# Remodelling an Antibody Fv Interface, Change by Change

The target is the transcription regulator AsnC/Lrp ligand binding domain-containing protein, from Archaea.

Target sequence: MQALVYIRTEPGKALKLLDAVKKVPGVHVAFATTGRFDIVARIEAADLKTLGDAIVSKIQKLPGVKYTETSLIVA

Starting design, heavy chain (HC) and light chain (LC): VH: QVQLLESGAVLARPGTSVKISCKASGFSIKYYSIHWVKQRPGQGLEWIGGNSPKNGEIMYDPKFQGRVTITADTSTSTVFMELSSLRSEDTAVYYCARQWATIDMYWGQGTLVTVSS VL: DIQMTQSPSSLSASVGDRVTITCKASQDISDFLSWYQQKPEKAPKSLIYYAENLEDGVPSRFSGSGSGTDYTLTISSLQPEDFATYYCLQDKTDLFTFGGGTKVEIK

Co-folded model of the target and the binder:
Amino acid sequence: MQALVYIRTEPGKALKLLDAVKKVPGVHVAFATTGRFDIVARIEAADLKTLGDAIVSKIQKLPGVKYTETSLIVA
Amino acid sequence: QVQLLESGAVLARPGTSVKISCKASGFSIKYYSIHWVKQRPGQGLEWIGGNSPKNGEIMYDPKFQGRVTITADTSTSTVFMELSSLRSEDTAVYYCARQWATIDMYWGQGTLVTVSS
Amino acid sequence: DIQMTQSPSSLSASVGDRVTITCKASQDISDFLSWYQQKPEKAPKSLIYYAENLEDGVPSRFSGSGSGTDYTLTISSLQPEDFATYYCLQDKTDLFTFGGGTKVEIK
């Protein structure tokens, strides 16, 4: 399954965190963006539990991440 | 609880091969990178190789390319490192370590390989 | 290949001294640098990740700083248990590189 994970960072941290997000297992692409969120990543995982426990929760522990929102890709 | 349990000490002859195992528990090796590190007696740490976070491809330091093979068996949660054509300078402790996206580093206990005639 | 130059290779200091260890990368590593402590006959122990973040359970006398190519580990008040060898590691690229290590001896 695939999802978009939107990441809000602390001020001035987005470009450094982008490099770290690109090292996350299952990340196919990641971009720094303008707007409500600072980074968006497209992530593949085996199932919802893996996405939550093994990937999204650990992204939230990266230094400089304020919060995330996850949108499942349905089409 | 996270654990990396390496196989026991090995005494080997020059010109032979050794295969070291690193069994993971408390996490899925599918979602971490696993790295191997060499330390000769009284010397510093030297990275051997590990899987790339981009695509899971195994990357090796050029000094070890051609003599080292890193493999994994996800059904047993075990990673292996095989070193061939052993010589005396291969006498060292070999560590496995896991990492998640530059963080969450955890080390195995190390495996002593002694190469002597 | 990114080369890591760690200095000094060894030092002697008294309990209570401020100790500074440096690592210099041959190119920008964008804070992808970690610090490890190793005592004789033991596996390395993680101290600092992502240049400045202290691992859980590591005493607050340890701190990391730096950016770009130049990074520093500081022990603000050296304790007897800090006798060890310290290593930096860069993981900016898929080809990791350790610094050569710094042996800290306590007088």

Every structure and outcome below is computed by a structure prediction model; none has been checked by experiment. Residues are numbered sequentially along each chain.

## 1. HC serine 52 to asparagine, LC tyrosine 50 to phenylalanine

Ser52, in CDR-H2, has no steady contact with the target. Tyr50, in CDR-L2, packs against target Pro63, and its side chain hydrogen-bonds to the backbone of target Lys16.

Under the paired variant, interaction with the target is predicted to be favoured, and it becomes the new parent. Phe50 gives up the hydrogen bond but packs against both Lys16 and Pro63. Asn52 still makes no steady contact, while nearby HC Lys54 gains a hydrogen bond to the backbone of target Lys22. The greasier ring may suit Pro63, but the two changes came together and neither can be credited alone.

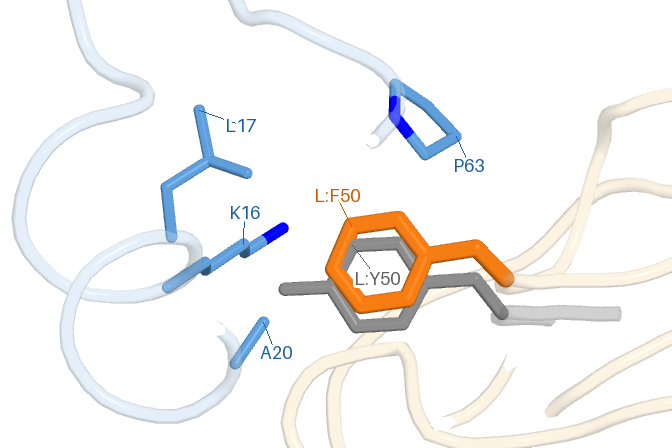
LC tyrosine 50 (gray) changed to phenylalanine (orange), with target residues Lys16, Leu17, Ala20 and Pro63 in blue. In every panel, a dashed line is a polar contact in that particular model; the text follows the consensus of the predictions, so the two can differ.

## 2. HC tryptophan 100 to aspartate, HC alanine 101 to valine

Both residues sit in CDR-H3. Trp100 covers a broad patch of the target, packing against Val24, Pro25, Ile55, Lys58, Ile59 and Leu62, and hydrogen-bonds to the backbone of Ala54. Ala101 packs against target Lys23 and Val24.

With both changes in place, the binder is predicted to underperform the parent by a wide margin, so the parent stays. Asp100 forms a salt bridge with target Lys58, but HC Asp104 loses its own salt bridge to that same lysine. Val101 keeps only Val24. The likely reason is that a small, charged side chain cannot replace a large aromatic one on a mostly nonpolar patch.

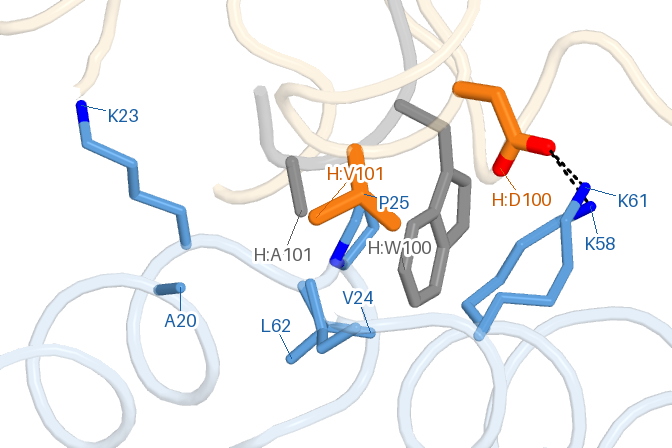
HC tryptophan 100 to aspartate and alanine 101 to valine, near target residues Ala20, Lys23, Val24, Pro25, Lys58, Lys61 and Leu62.

## 3. HC tyrosine 31 to isoleucine, HC alanine 101 to asparagine

Tyr31, in CDR-H1, packs against target Pro25, Thr50 and Ala54. Ala101 again starts from its contacts with target Lys23 and Val24.

Consider this pair, which is predicted to worsen binding greatly; the parent is retained. The model finds no dependable placement for either new side chain, so there are no new contacts to interpret. Isoleucine lacks tyrosine's aromatic ring and asparagine is more polar than alanine, but the trial cannot say which change matters more.

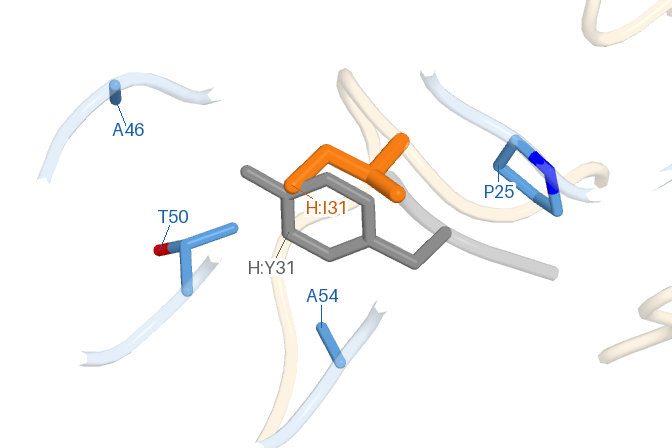
HC tyrosine 31 to isoleucine, with target residues Pro25, Ala46, Thr50 and Ala54.

## 4. LC phenylalanine 32 to glutamine, LC lysine 92 to tyrosine

Phe32, in CDR-L1, packs against target Asp19, Ala20 and Lys23. Lys92, in CDR-L3, forms a salt bridge with target Asp19, and its backbone hydrogen-bonds to target Lys23.

Under this variant, interaction with the target is predicted to be favoured, and the design becomes the parent. Gln32 now hydrogen-bonds to Lys23. Tyr92 trades the salt bridge for packing against Asp19 and keeps the backbone hydrogen bond. LC Ser30 also gains a hydrogen bond to Asp19. A polar side chain plausibly suits the charged surroundings of position 32, though the gain belongs to the pair.

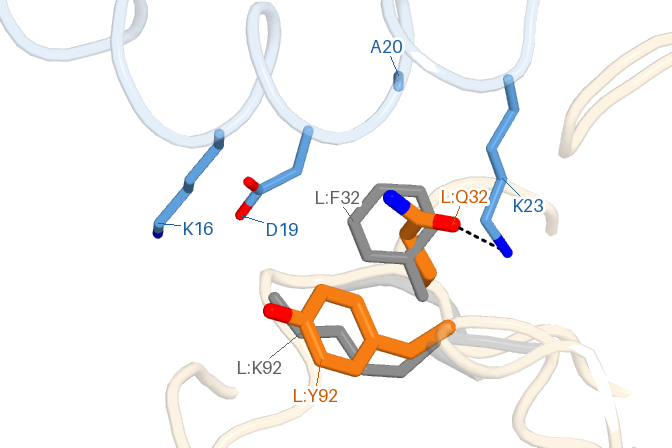
LC phenylalanine 32 to glutamine and lysine 92 to tyrosine, around target residues Lys16, Asp19, Ala20 and Lys23.

## 5. HC tyrosine 32 to threonine, LC tyrosine 92 to histidine

Tyr32, in CDR-H1, hydrogen-bonds to target Lys58. LC Tyr92 packs against target Asp19 and holds Lys23 through its backbone.

With these changes in place, the binder is predicted to fall far behind the parent, which is kept. Neither new residue is placed with confidence, so their contacts cannot be read. Both replacements are smaller than tyrosine, and lost reach is a possible cause.

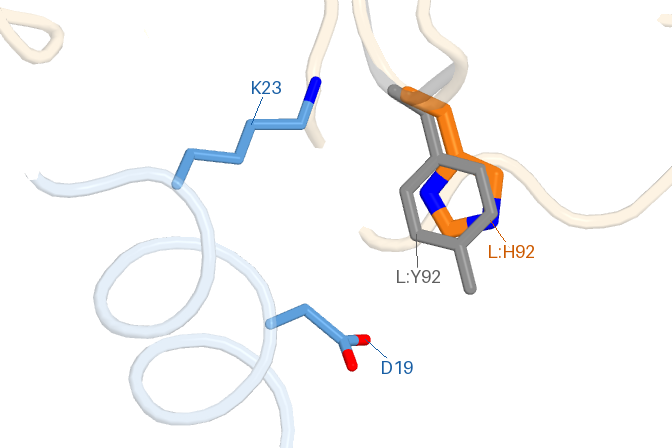
LC tyrosine 92 to histidine, the variant laid onto the earlier design's pose, beside target residues Asp19 and Lys23.

## 6. LC aspartate 31 to tyrosine, LC tyrosine 92 to aspartate

Asp31, in CDR-L1, packs against target Lys16 and forms a salt bridge with it. Tyr92 has the contacts described in the previous trial.

Consider this pair, which is predicted to worsen binding greatly, leaving the parent in place. Again the model offers no trustworthy position for either residue. Charge offers a reasonable inference: Tyr31 cannot form the salt bridge to Lys16, and Asp92 would bring a negative charge towards the negative Asp19.

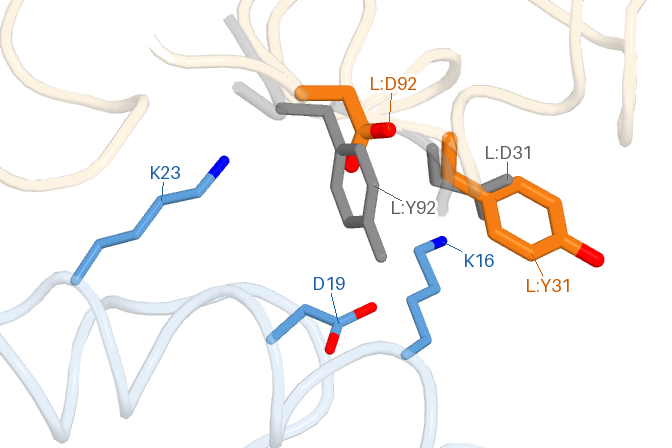
LC aspartate 31 to tyrosine and tyrosine 92 to aspartate, near target residues Lys16, Asp19 and Lys23.

## 7. HC tyrosine 31 to leucine, LC serine 30 to histidine

HC Tyr31 packs against target Pro25, Thr50 and Ala54. LC Ser30, in CDR-L1, packs against target Asp19 and hydrogen-bonds to it.

Under this variant, interaction with the target is predicted to be disfavoured, plainly though not drastically, and the parent stands. Leu31 keeps Pro25 and Thr50 but loses Ala54. His30 keeps its hydrogen bond without the packing. HC Trp100 also loses its hydrogen bond to the backbone of Ala54. Leucine is nonpolar but has no aromatic ring, which may explain part of the loss.

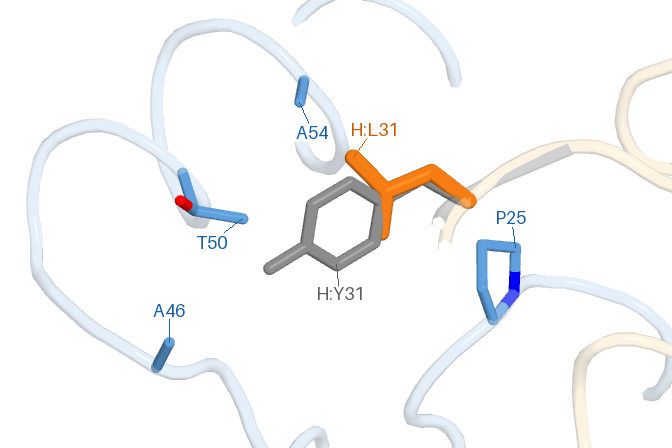
HC tyrosine 31 to leucine, with target residues Pro25, Ala46, Thr50 and Ala54.

## 8. LC aspartate 31 to glutamate, LC tyrosine 92 to arginine

Asp31 pairs with target Lys16; Tyr92 packs against target Asp19 and hydrogen-bonds to Lys23 through its backbone.

With both changes in place, the binder is predicted to underperform the parent by a wide margin, and the parent remains. Yet Glu31 forms salt bridges with both Lys13 and Lys16, and Arg92 forms one with Asp19 while keeping the backbone hydrogen bond. Ser30 loses its contacts with Asp19, and Phe50 loses Lys16. These losses may contribute, but the contacts do not fully explain so large a drop.

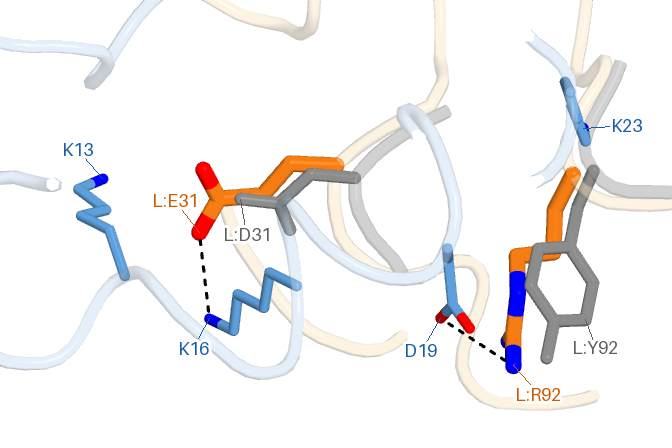
LC aspartate 31 to glutamate and tyrosine 92 to arginine, beside target residues Lys13, Lys16, Asp19 and Lys23.

## 9. HC lysine 54 to arginine, LC aspartate 31 to isoleucine

HC Lys54, in CDR-H2, hydrogen-bonds to the backbones of target Lys22 and Val27 and packs against Lys22 and Lys23. LC Asp31 makes its salt bridge to target Lys16.

Consider this pair, which is predicted to worsen binding greatly; the parent is unchanged. Arg54 retains only packing against Lys23, and Ile31 has little more than a faint contact with Lys16. An uncharged side chain cannot answer the lysine's positive charge, a likely part of the loss, though the arginine may share the blame.

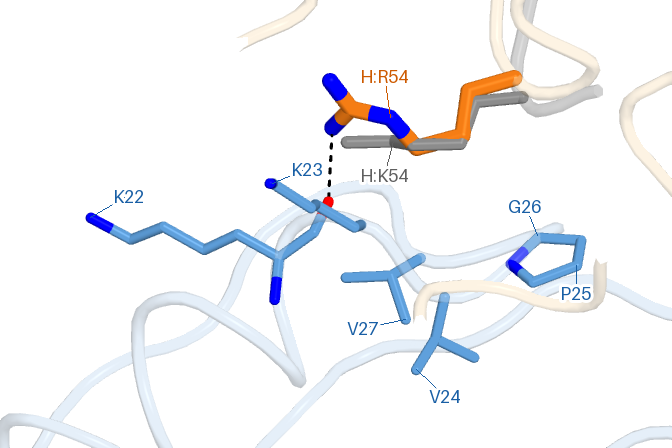
HC lysine 54 to arginine, with target residues Lys22, Lys23, Val24, Pro25, Gly26 and Val27.

## 10. LC phenylalanine 50 to methionine, LC phenylalanine 96 to tryptophan

Phe50 packs against target Lys16, Leu17, Ala20 and Pro63. Phe96, in CDR-L3, has no steady contact with the target.

Under this variant, interaction with the target is predicted to be favoured, and the design becomes the parent. Met50 keeps only Pro63, and Trp96 still makes no steady contact. HC Ala101 gains packing against Val24. With fewer direct contacts at position 50, the improvement is not explained by what the model shows.

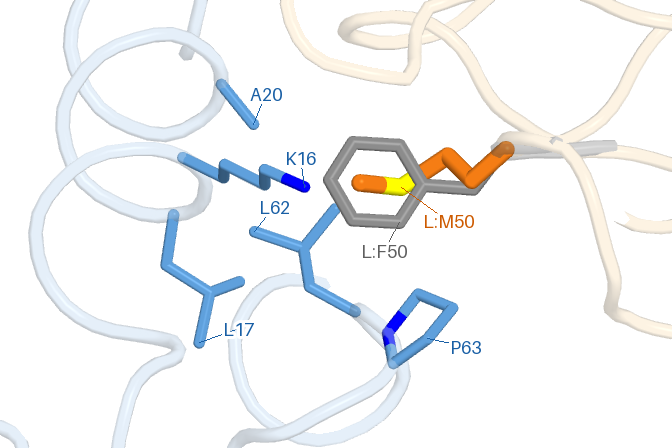
LC phenylalanine 50 to methionine, near target residues Lys16, Leu17, Ala20, Leu62 and Pro63.

## 11. HC tryptophan 100 to tyrosine, LC glutamine 32 to glutamate

Trp100 packs against target Val24, Pro25, Lys58, Ile59 and Leu62 and hydrogen-bonds to the backbone of Ala54. Gln32 packs against target Lys23 and hydrogen-bonds to it.

With these changes in place, the binder is predicted to fall well short of the parent, which is kept. Tyr100 preserves the hydrogen bond but loses Ile59 and Leu62. Glu32 gains a salt bridge with Lys23, while Ser30 loses Asp19. Tyrosine's smaller aromatic surface is a likely contributor, though glutamate's share is unknown.

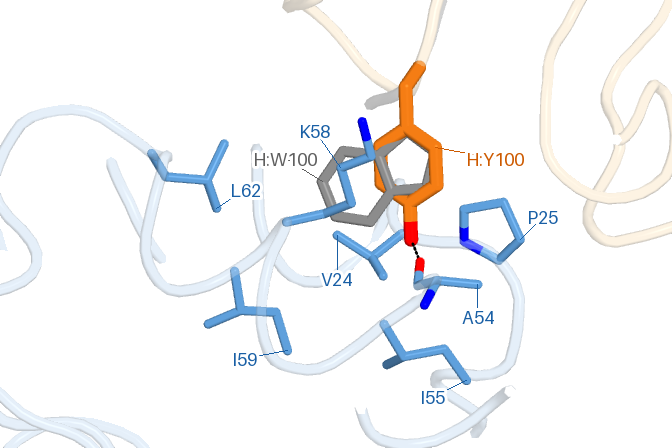
HC tryptophan 100 to tyrosine, around target residues Val24, Pro25, Ala54, Ile55, Lys58, Ile59 and Leu62.

## 12. HC lysine 54 to asparagine, LC tyrosine 92 to lysine

Lys54 hydrogen-bonds to the backbone of target Lys22 and packs against Lys23 and Val24. Tyr92 packs against target Asp19, with its backbone bonded to Lys23.

Consider this pair, which is predicted to worsen binding; the parent holds. Asn54 hydrogen-bonds to the backbones of Lys22, Val24 and Gly26 and packs against Pro25. Lys92 forms a salt bridge with Asp19 and keeps the backbone hydrogen bond. Apart from Ser30's lost packing on Asp19, little in the contacts accounts for the decline.

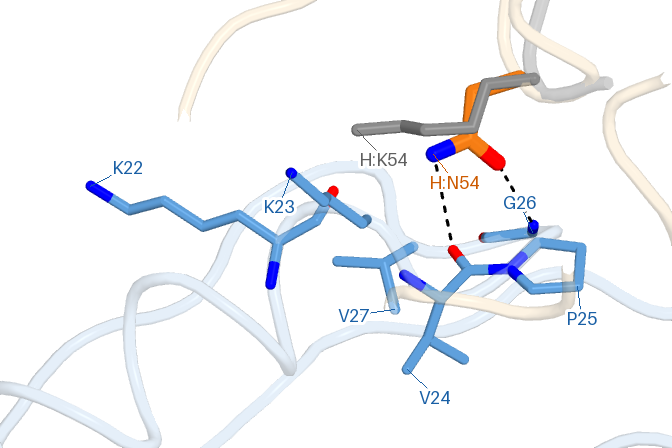
HC lysine 54 to asparagine, with target residues Lys22, Lys23, Val24, Pro25, Gly26 and Val27.

## 13. LC glutamine 32 to methionine, LC tyrosine 49 to lysine

Gln32 packs against and hydrogen-bonds to target Lys23. Tyr49, a framework residue, packs against target Pro63.

Under this variant, interaction with the target is predicted to be essentially unaffected, and the parent is retained. Met32 packs against Asp19, Ala20 and Lys23, and Lys49 still packs against Pro63. LC Asp94 gains a salt bridge with Lys23. Methionine's added packing may offset the lost hydrogen bond.

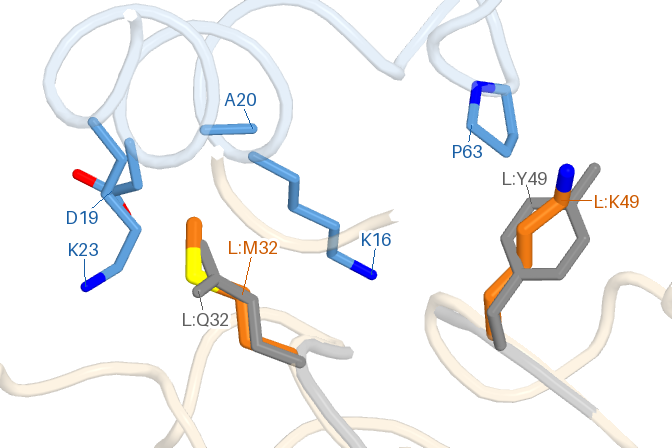
LC glutamine 32 to methionine and tyrosine 49 to lysine, near target residues Lys16, Asp19, Ala20, Lys23 and Pro63.

## 14. HC tyrosine 32 to asparagine, LC tyrosine 92 to phenylalanine

HC Tyr32 hydrogen-bonds to target Lys58. LC Tyr92 packs against target Asp19 and reaches Lys23 through its backbone.

With both changes in place, the binder is predicted to underperform the parent, which stays. Asn32 has no steady contact, and HC Arg98 now lies close to Lys58, positive beside positive. Phe92 keeps its packing but not the backbone hydrogen bond. Losing Tyr32's contact with Lys58 is a plausible cause.

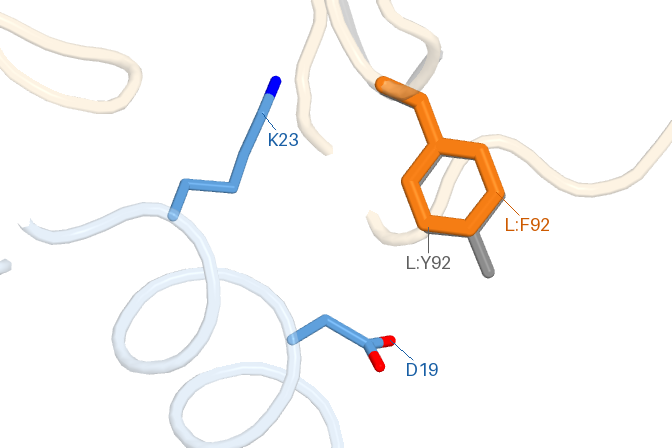
LC tyrosine 92 to phenylalanine, beside target residues Asp19 and Lys23.

## 15. LC glutamine 32 to tryptophan, LC aspartate 91 to tryptophan

Gln32 packs against and hydrogen-bonds to target Lys23. Asp91, in CDR-L3, hydrogen-bonds to the same lysine through its backbone.

Consider this pair, which is predicted to worsen binding greatly, so the parent is kept. Neither tryptophan is confidently placed. Two bulky side chains may be hard to fit here, and Asp91's negative charge near Lys23 is gone.

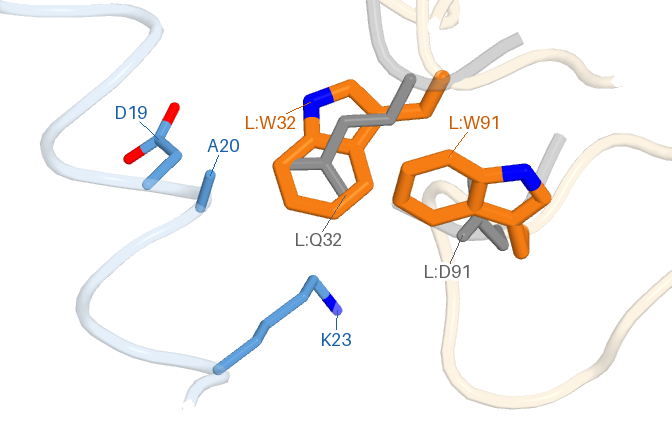
LC glutamine 32 to tryptophan and aspartate 91 to tryptophan, around target residues Asp19, Ala20 and Lys23.

## 16. HC tyrosine 31 to phenylalanine, LC tyrosine 92 to phenylalanine

Tyr31 packs against target Pro25, Thr50 and Ala54; Tyr92 packs against target Asp19 and holds Lys23 through its backbone.

Under this variant, interaction with the target is predicted to be about the same, and the parent is not replaced. Phe31 preserves all three packing contacts. Phe92 keeps Asp19 but loses the backbone hydrogen bond, while Asp91 gains a salt bridge with Lys23. Keeping both aromatic rings probably explains the small effect.

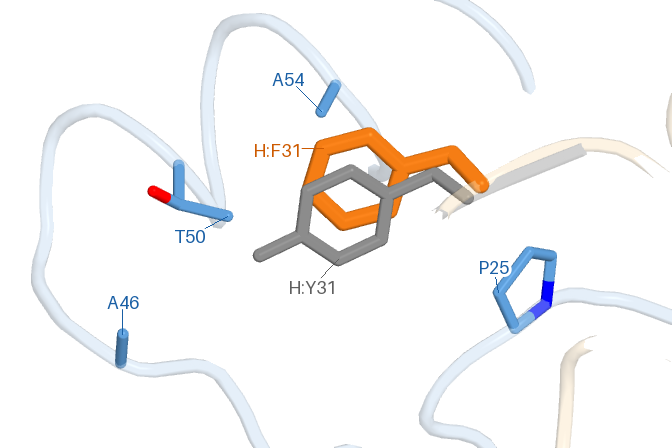
HC tyrosine 31 to phenylalanine, with target residues Pro25, Ala46, Thr50 and Ala54.

## The best design

The overall best is the design from trial 10, predicted to be far better than the start. It carries HC asparagine 52 and LC glutamine 32, methionine 50, tyrosine 92 and tryptophan 96.

Final design, HC and LC: VH: QVQLLESGAVLARPGTSVKISCKASGFSIKYYSIHWVKQRPGQGLEWIGGNNPKNGEIMYDPKFQGRVTITADTSTSTVFMELSSLRSEDTAVYYCARQWATIDMYWGQGTLVTVSS VL: DIQMTQSPSSLSASVGDRVTITCKASQDISDQLSWYQQKPEKAPKSLIYMAENLEDGVPSRFSGSGSGTDYTLTISSLQPEDFATYYCLQDYTDLWTFGGGTKVEIK

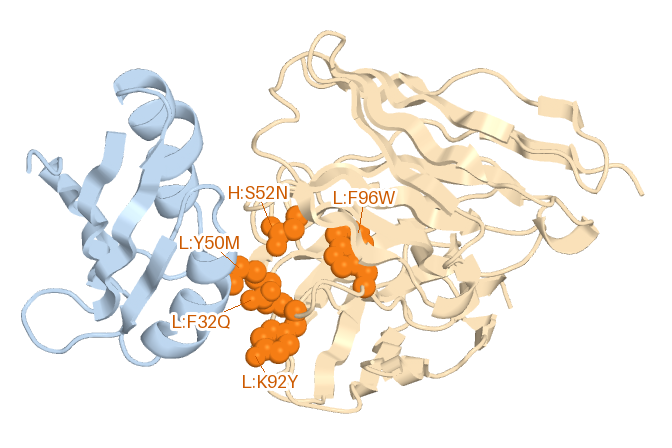
The whole final complex, target pale blue and binder pale orange, with the side chains that differ from the start as orange spheres.

## What this target wants from a binder

The predictions favor a large aromatic side chain at HC position 100, over target Val24, Pro25, Lys58, Ile59 and Leu62. Tryptophan is the best seen; both aspartate and tyrosine accompany large losses. At HC 31, an aromatic ring seems to matter more than the hydroxyl: phenylalanine is tolerated, while leucine and isoleucine appear in weaker designs. HC Tyr32 is best kept for its contact with target Lys58. The phenylalanine at LC 92 is common to trials 14 and 16, which points to asparagine at HC 32 as the likelier source of the loss in trial 14.

The target's lysines favor negative charge in the right place. LC Asp31 faces Lys16, and tyrosine, glutamate and isoleucine there all coincide with large predicted losses, so even a charge-preserving swap is doubtful. HC Asp104 similarly pairs with Lys58.

At LC 92, an aromatic residue beside target Asp19 looks best. Lysine and arginine gain a salt bridge there, yet appear only in weaker designs than the tyrosine parent. At LC 32, glutamine or methionine seems acceptable; tryptophan and glutamate accompany large losses. LC 50 suits a nonpolar side chain near Pro63. HC Lys54 is safest left alone, and so is HC Ala101, since valine and asparagine there both came with large losses.

Because the changes came in pairs, most of these lessons remain shared suspicion rather than proof. The safest overall reading is to keep the aromatic and acidic anchors, and not to assume that an added salt bridge or hydrogen bond means stronger predicted binding.